# Point mutations in a minibinder against a bacterial DUF4280 domain-containing protein

A proline in a loop of the target, a bacterial DUF4280 domain-containing protein, lay against side chains from two of the binder's three helices. The site around it consisted mostly of loops, with several more prolines and a short helical stretch.

Target sequence: MPPVVCENATCMCAAGTAPQPLSVTSQMIYKIDGMKVATIMDMTPGVNLKPFGTCNILTASASGVPTPCVPAPVGPWQPGSVVQGVMGLKVLTIPATVNCGVGGVISVVQPNNIIEQSV

Starting sequence of the 71-residue binder: DNYYERVIKQLKKAAKSPKLIKLLLRVLKIARKILKEQLKFFPNDPIVRREAKKWLKFIEKAIKWLEKKLQ

Here is the predicted structure of the unmutated complex.
Amino acid sequence: MPPVVCENATCMCAAGTAPQPLSVTSQMIYKIDGMKVATIMDMTPGVNLKPFGTCNILTASASGVPTPCVPAPVGPWQPGSVVQGVMGLKVLTIPATVNCGVGGVISVVQPNNIIEQSV
Amino acid sequence: DNYYERVIKQLKKAAKSPKLIKLLLRVLKIARKILKEQLKFFPNDPIVRREAKKWLKFIEKAIKWLEKKLQ
Repeated sequence: MPPVVCENATCMCAAGTAPQPLSVTSQMIYKIDGMKVATIMDMTPGVNLKPFGTCNILTASASGVPTPCVPAPVGPWQPGSVVQGVMGLKVLTIPATVNCGVGGVISVVQPNNIIEQSV
Repeated sequence: DNYYERVIKQLKKAAKSPKLIKLLLRVLKIARKILKEQLKFFPNDPIVRREAKKWLKFIEKAIKWLEKKLQ
């Protein structure tokens, strides 16, 4: 069974320079060890996904001037759990990616320390 | 919030060429669209609504400034 993603999971954009914790806002009922379970809809710019430092794609377009990340995740996280749902939303599991409108790929790199310990 | 203002201020400093300004406008308009759609989907959480509106306000300010810069 793929690892479930919980709030404060570590996210990173392939074009980014800094990781960011995932906030979970799509549901508040299902928790693992007190942490909210993320769904494929937890990808709101500025809320669930904050800027990943600077963006290498935007920086290249700026002739090397460091340019901040503008997270523009297009669509829900993919692929999500095929068997688990919360309130009609697919549970977010590893691997999880969402494309940014800039061209980078945002992924969950660590789903939560509790899941890693139970493996 | 100071964090969002710092991000927008850094974008304004980097936006020197028309090519980059046009790219930033396209990306900010995508982020604005996604924010507005998500706000419709999750309207009842006051923390989510407040944070989304803050980010939307800074995005709108950045778009307006960048469009003026292209003139």

That proline, target Pro45, met binder Ile34 and Leu35 of helix 2 and Trp55 of helix 3, while helix 1 covered target Pro51 and Pro68. Each mutant carried one binder mutation and was compared with the best design so far, from which it was made. All structures and effects on binding were computed, so they are plausible estimates rather than measurements.

(1) Ala14→Ser, in helix 1, scored about level with the starting design. The alanine had rested against target Thr67, and the serine kept that contact while adding a hydrogen bond to the same residue. The new bond may only have repaid the cost of taking the polar groups out of water. Ala14 was retained.

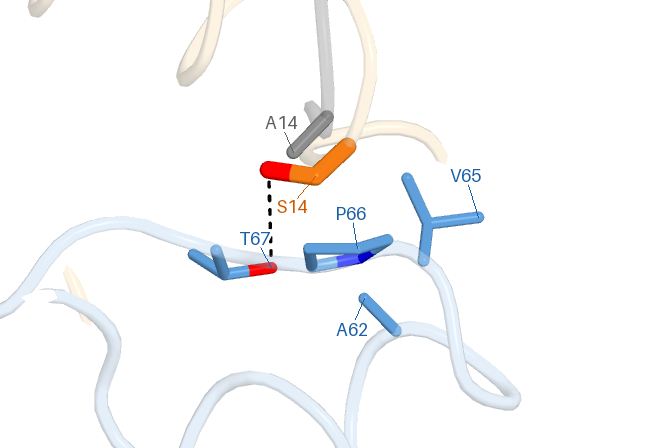
Binder Ala14→Ser, with the old side chain in gray, the new one in orange, and target Ala62, Val65, Pro66 and Thr67 in blue. These views use one predicted model apiece and draw its polar contacts as dashes; the discussion ignores those that don't recur across predictions.

(2) Glu51→His, in helix 3, left predicted affinity essentially unchanged. Like the glutamate, the histidine lay against target Val47, and it also formed a hydrogen bond to the backbone of target Gly46. Elsewhere, binder Leu35 lost target Pro45, and binder Phe41 lost target Met41 and Leu89. Gains and losses may have cancelled, and the mutation was not kept.

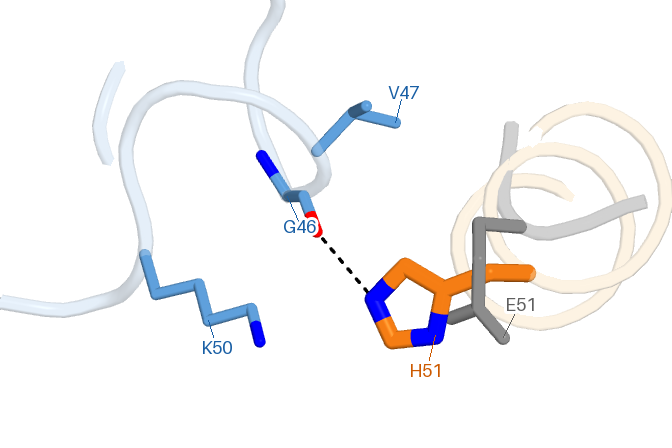
Binder Glu51→His with target Gly46, Val47 and Lys50.

(3) Leu11→Asn, in helix 1, was predicted to weaken binding. The leucine had covered target Pro68 and Val70, whereas the asparagine only grazed these residues and Thr67. Binder Ala14 also lost target Thr67 and binder Trp55 lost target Pro45, although binder Ile34 gained target Met43. A small polar amide was probably a poor match for this largely nonpolar patch, and Leu11 stayed.

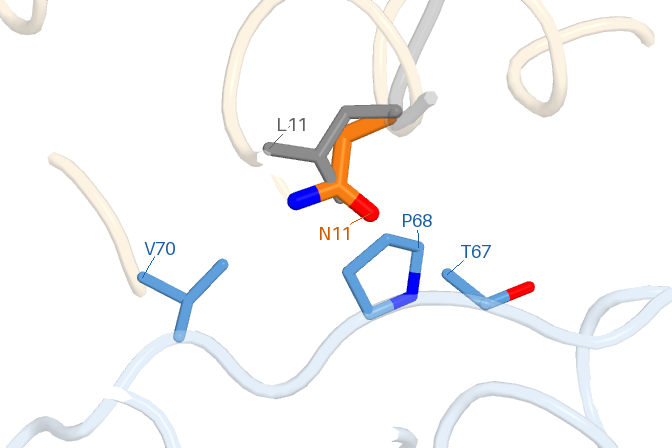
Binder Leu11→Asn beside target Thr67, Pro68 and Val70.

(4) Ile34→Trp, in helix 2, was computed to be neutral. The isoleucine had touched target Pro45, Ala72 and Pro73, while the tryptophan touched target Met43, Pro45 and Gly75 and hydrogen-bonded to the Pro73 backbone. Binder Val27 gained target Ala72 and binder Glu51 formed a salt bridge with target Lys50, but binder Leu35 and Phe41 lost their contacts. There appeared to be room for a large ring but no net benefit from it, so it was not adopted.

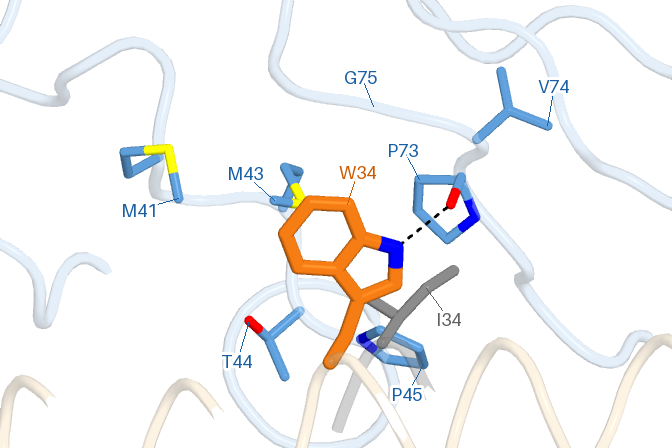
Binder Ile34→Trp among target residues including Met43, Pro45, Pro73 and Gly75.

(5) With Leu35→Phe, in helix 2, predicted affinity decreased sharply. The leucine had rested on target Pro45, but the mutant could not be placed reliably on the target, leaving no new contacts to explain the result. One possibility was that the rigid ring did not fit between the binder's helices and the target loop. The mutation was discarded.

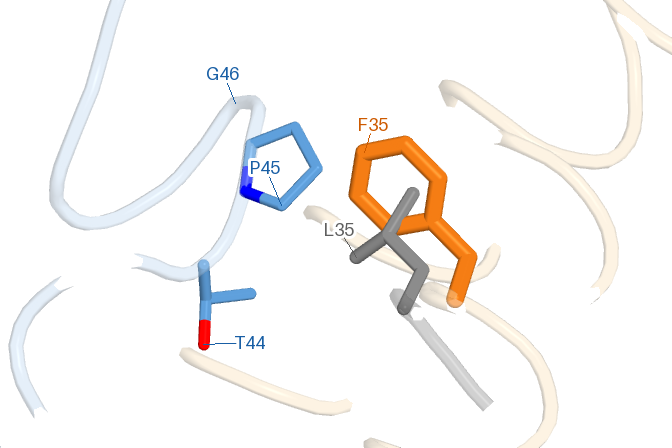
Binder Leu35→Phe with target Thr44, Pro45 and Gly46.

(6) Ala52→Ser, in helix 3, had no appreciable predicted effect. Alanine and serine alike only brushed target Thr44 and Val47, so the added hydroxyl probably lay too far from a partner to matter. The alanine was kept.

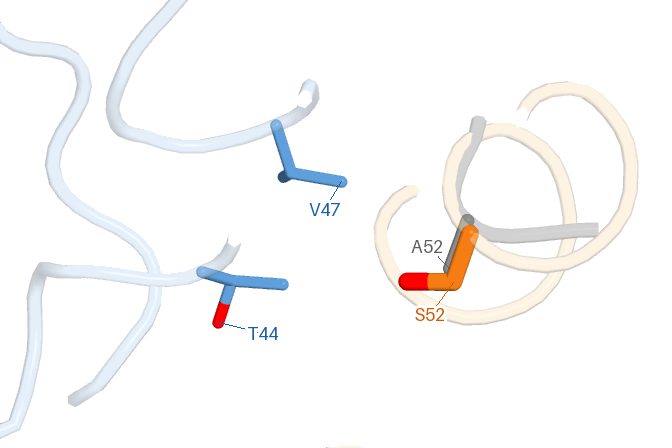
Binder Ala52→Ser near target Thr44 and Val47.

(7) The Phe41→Ile mutant scored about the same as the starting design. At the end of helix 2, the phenylalanine had reached target Met41 and Leu89, whereas the isoleucine made no lasting contact with the target. This suggested that the ring's packing at the edge of the site contributed little. The mutation was not carried forward.

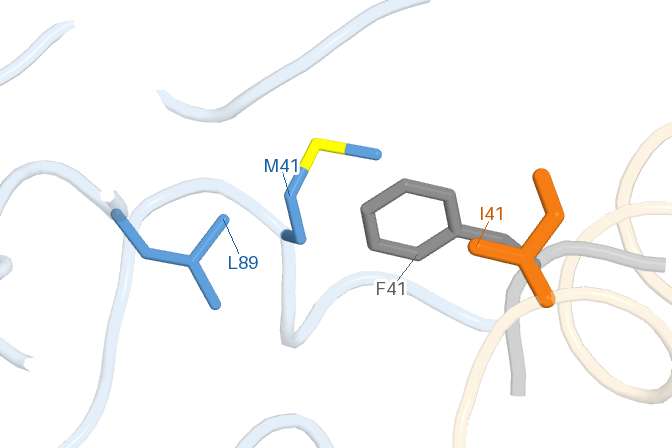
Binder Phe41→Ile with target Met41 and Leu89.

(8) Asp45→Gly, in the loop between helices 2 and 3, was predicted neither to strengthen nor to weaken binding. The aspartate had only skimmed target Met28, and the glycine had no consistent partner. Binder Phe42 gained target Leu89, while binder Leu35 and Phe41 lost target Pro45 and Met41, respectively. The aspartate seemed to add little to the interface, but it was left in place.

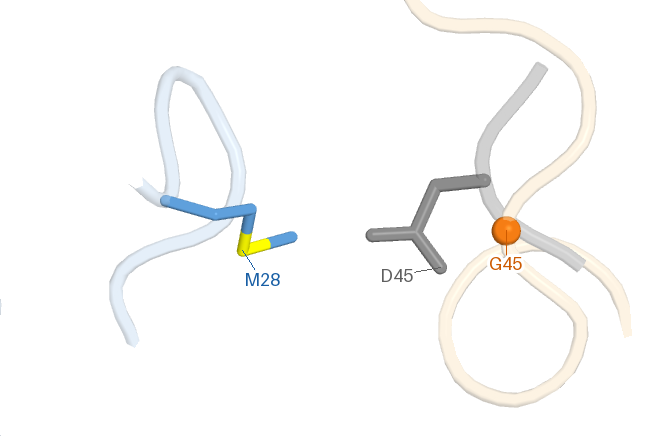
Binder Asp45→Gly near target Met28.

(9) Predicted affinity held steady with Leu24→Ile, in helix 2. The leucine had leaned on target Leu58, and the isoleucine, which branches closer to the backbone, did not maintain a target contact. Binder Leu23 also covered target Leu58, which may have made the loss tolerable. Leu24 was retained.

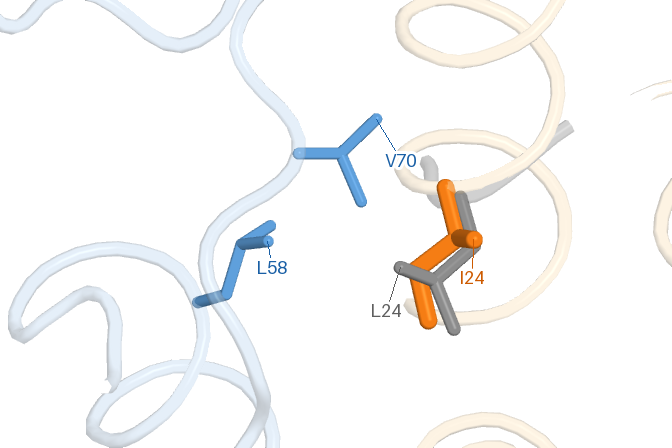
Binder Leu24→Ile with target Leu58 and Val70.

(10) Leu23→Val, at the adjacent position, was computed to be about neutral. The shorter valine reduced the leucine's packing against target Leu58 to a glancing contact, and binder Leu35 lost target Pro45. Together with the previous mutant, this suggested that either of the neighbouring binder leucines could be trimmed or reshaped while the other remained. The design was left as it was.

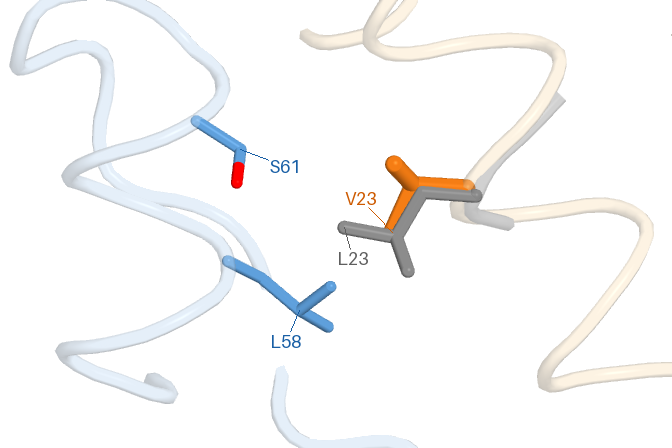
Binder Leu23→Val beside target Leu58 and Ser61.

(11) Leu35→Met, in helix 2, scored on a par with the starting design. The methionine lay against target Pro45 as the leucine had, and binder Phe41 lost target Leu89. A flexible nonpolar chain could presumably adapt to a space that the phenylalanine ring could not. It offered no advantage and was not kept.

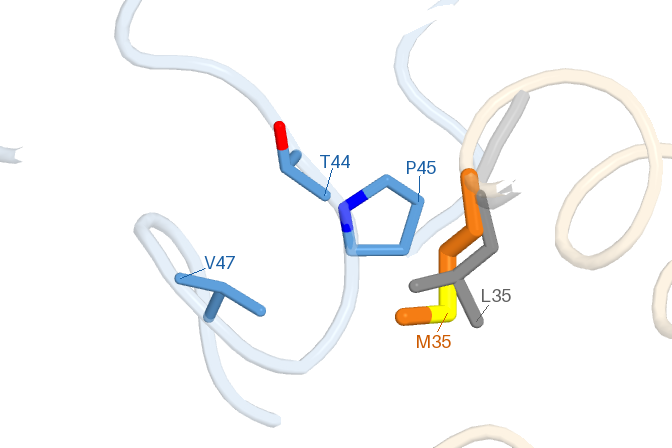
Binder Leu35→Met with target Thr44, Pro45 and Val47.

(12) The predicted effect of Leu11→Ile, in helix 1, was negligible. The isoleucine kept the leucine's contact with target Pro68 but not that with Val70. Binder Ala31 gained target Ala72, and binder Leu35 lost target Pro45. Set beside the asparagine mutant, this suggested that covering target Pro68 mattered more here than reaching Val70. The starting design remained the best design so far.

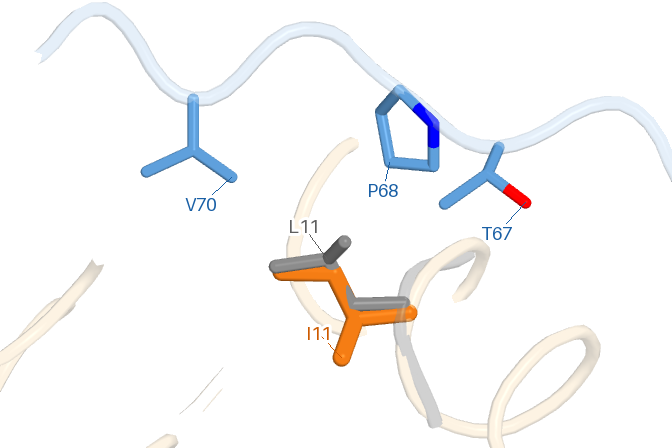
Binder Leu11→Ile beside target Thr67, Pro68 and Val70.

(13) Ile34→Ala, in helix 2, made little difference to predicted affinity. The alanine still touched target Pro45 but gave up Ala72 and Pro73, while binder Ala31 picked up target Ala72. Since both alanine and tryptophan were tolerated, size appeared unimportant at this position. Ile34 stayed.

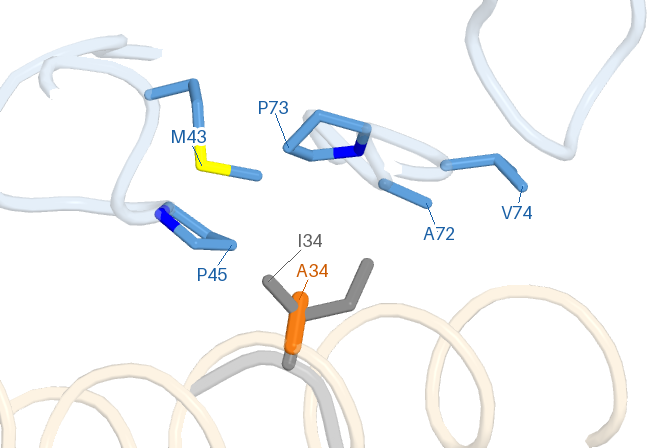
Binder Ile34→Ala with target Met43, Pro45, Ala72, Pro73 and Val74.

(14) Trp55→Phe, in helix 3, was predicted to strengthen binding. The phenylalanine preserved the tryptophan's contacts with target Pro45 and Gly46 and also reached Pro71. Binder Ala14 gained target Val65, binder Ala31 gained target Ala72, and binder Glu51 formed a salt bridge with target Lys50. Binder Leu11, Leu35 and Phe41 lost target Val70, Pro45 and Leu89, respectively. Aromatic rings pack well against prolines, and the smaller ring may have fitted better between the two, letting the helices settle on the loops. This mutant became the best design so far.

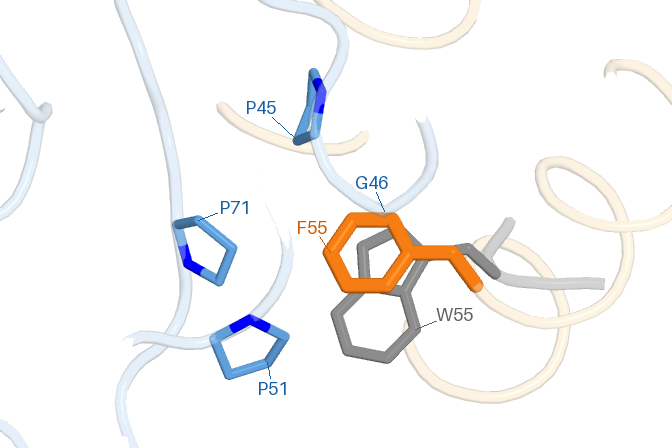
Binder Trp55→Phe with target Pro45, Gly46, Pro51 and Pro71.

(15) Ile34→Lys, in helix 2, scored about level with the Phe55 design. In that design the isoleucine touched target Pro45, Ala72, Pro73 and Val74. The lysine instead lay along target Met43 and Pro45, and binder Phe41 lost target Met41. The lysine's carbon chain probably supplied enough packing while its charge stayed in water, as would suit a partly exposed position. It was not adopted.

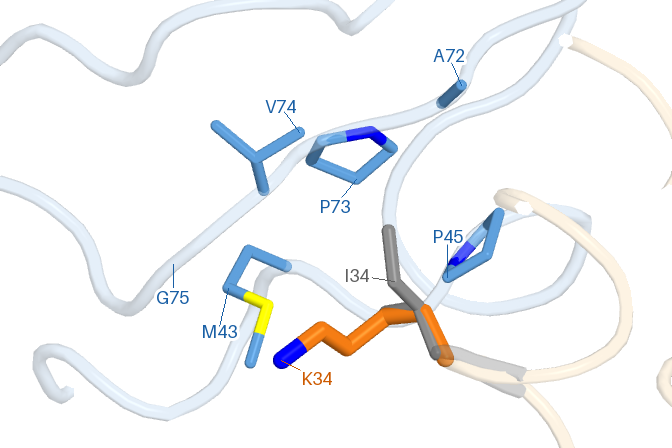
Binder Ile34→Lys among target residues including Met43, Pro45, Ala72, Pro73 and Val74.

(16) With Leu11→Tyr, in helix 1, predicted affinity increased. The leucine had by then packed only against target Pro68, whereas the tyrosine covered both Thr67 and Pro68 and hydrogen-bonded to the Pro68 backbone. Binder Ile34 lost target Ala72 and Val74. Loops often leave backbone groups free to pair, and tyrosine probably reached one while also supplying the nonpolar surface that asparagine lacked. Tyr11 was carried forward with Phe55.

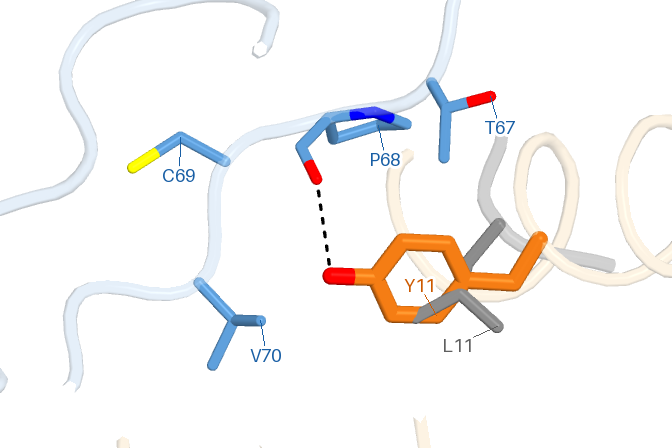
Binder Leu11→Tyr beside target Thr67, Pro68, Cys69 and Val70.

(17) Ile30→Thr, in helix 2, was computed to be neither favorable nor unfavorable. Both side chains rested on target Ala72, and binder Ile34 regained its contact with that residue. Threonine keeps isoleucine's branch point and a methyl group, which may have sufficed against so small a partner. Ile30 was retained.

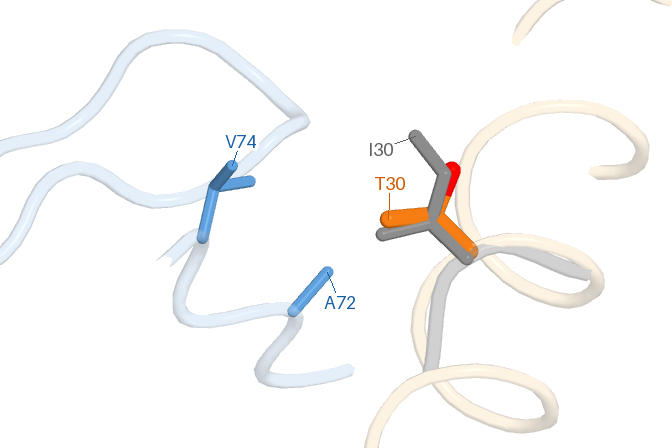
Binder Ile30→Thr with target Ala72 and Val74.

(18) Leu20→Ala, near the start of helix 2, scored above the best design so far. The leucine had touched Ser61 and Ala62 in the target's helical stretch, and the alanine touched only Ala62. Further along the binder helix, Leu23, Ile30 and Ile34 gained target Val102, Gly101 and Ala72, respectively, while binder Phe42 lost target Thr25. Removing bulk at one end may have let helix 2 lie closer to the target. Ala20 was kept alongside Tyr11 and Phe55.

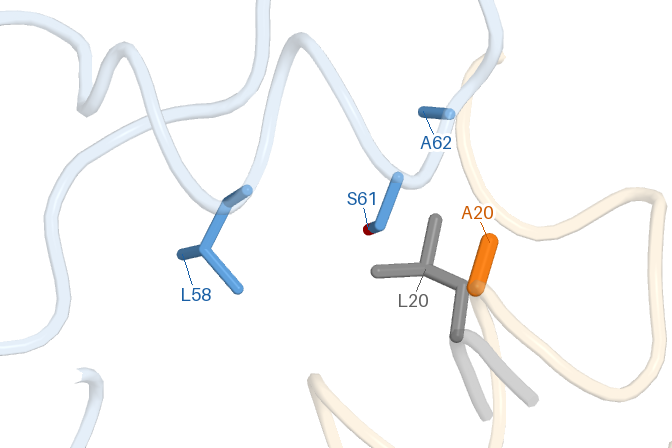
Binder Leu20→Ala with target Leu58, Ser61 and Ala62.

(19) The predicted effect of Ala31→Asn, in the middle of helix 2, was strongly negative. The alanine had sat against target Ala72, whereas the asparagine touched target Pro45. In helix 1, binder Gln10 and Tyr11 lost their hydrogen bonds to the backbones of target Pro66 and Pro68, and binder Ala14 lost target Val65. A larger, polar side chain in this confined spot probably shifted the binder enough to loosen helix 1. The mutation was discarded.

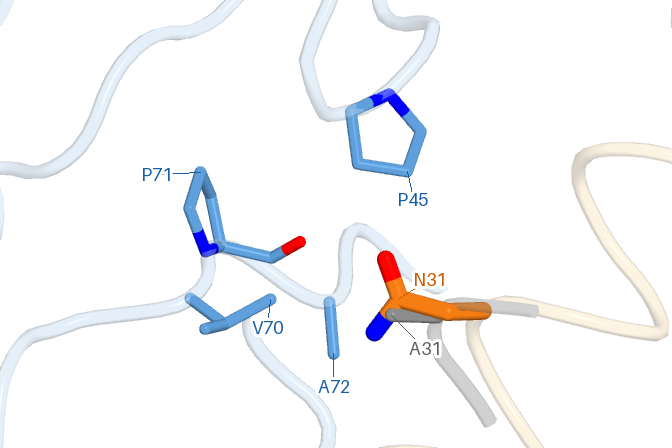
Binder Ala31→Asn with target Pro45, Val70, Pro71 and Ala72.

The best design overall was mutant 18, which combined Trp55→Phe, Leu11→Tyr and Leu20→Ala. It scored far above the starting design, and its interface was predicted with confidence.

Final sequence: DNYYERVIKQYKKAAKSPKAIKLLLRVLKIARKILKEQLKFFPNDPIVRREAKKFLKFIEKAIKWLEKKLQ

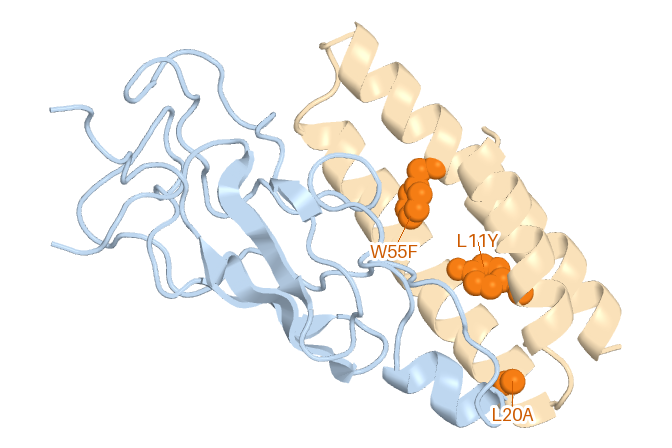
The whole final complex, with the target in pale blue, the binder in pale orange, and the side chains that differ from the start (Tyr11, Ala20 and Phe55) as orange spheres.

Overall, the predictions favored aromatic rings fitted to the target's proline-rich loops. At binder position 11 they favored tyrosine, which covered target Thr67 and Pro68 and bonded to the backbone, over leucine or isoleucine. At position 55 they favored phenylalanine over tryptophan against target Pro45, Gly46 and Pro71. Along helix 2 they favored alanine at positions 20 and 31, facing target Ala62 and Ala72, and leucine or methionine at position 35.

Binder Leu23, Leu24, Val27 and Leu28 completed a nonpolar face over target Leu58, Val70 and Val102. Polar links ran from binder Gln10 to target Pro66, from binder Gln38 to target Met41 and Thr44, and from binder Glu51 to target Lys50, although no mutant isolated their value.

The predictions disfavored asparagine at binder position 11 and, more strongly, asparagine at 31 and phenylalanine at 35. They were indifferent to the mutations tried at positions 14, 23, 24, 30, 34, 41, 45, 51 and 52, even when these added a hydrogen bond. They thus favored close nonpolar packing on the loops, with small side chains where helix 2 appeared to need clearance, over extra bulk or polarity alone.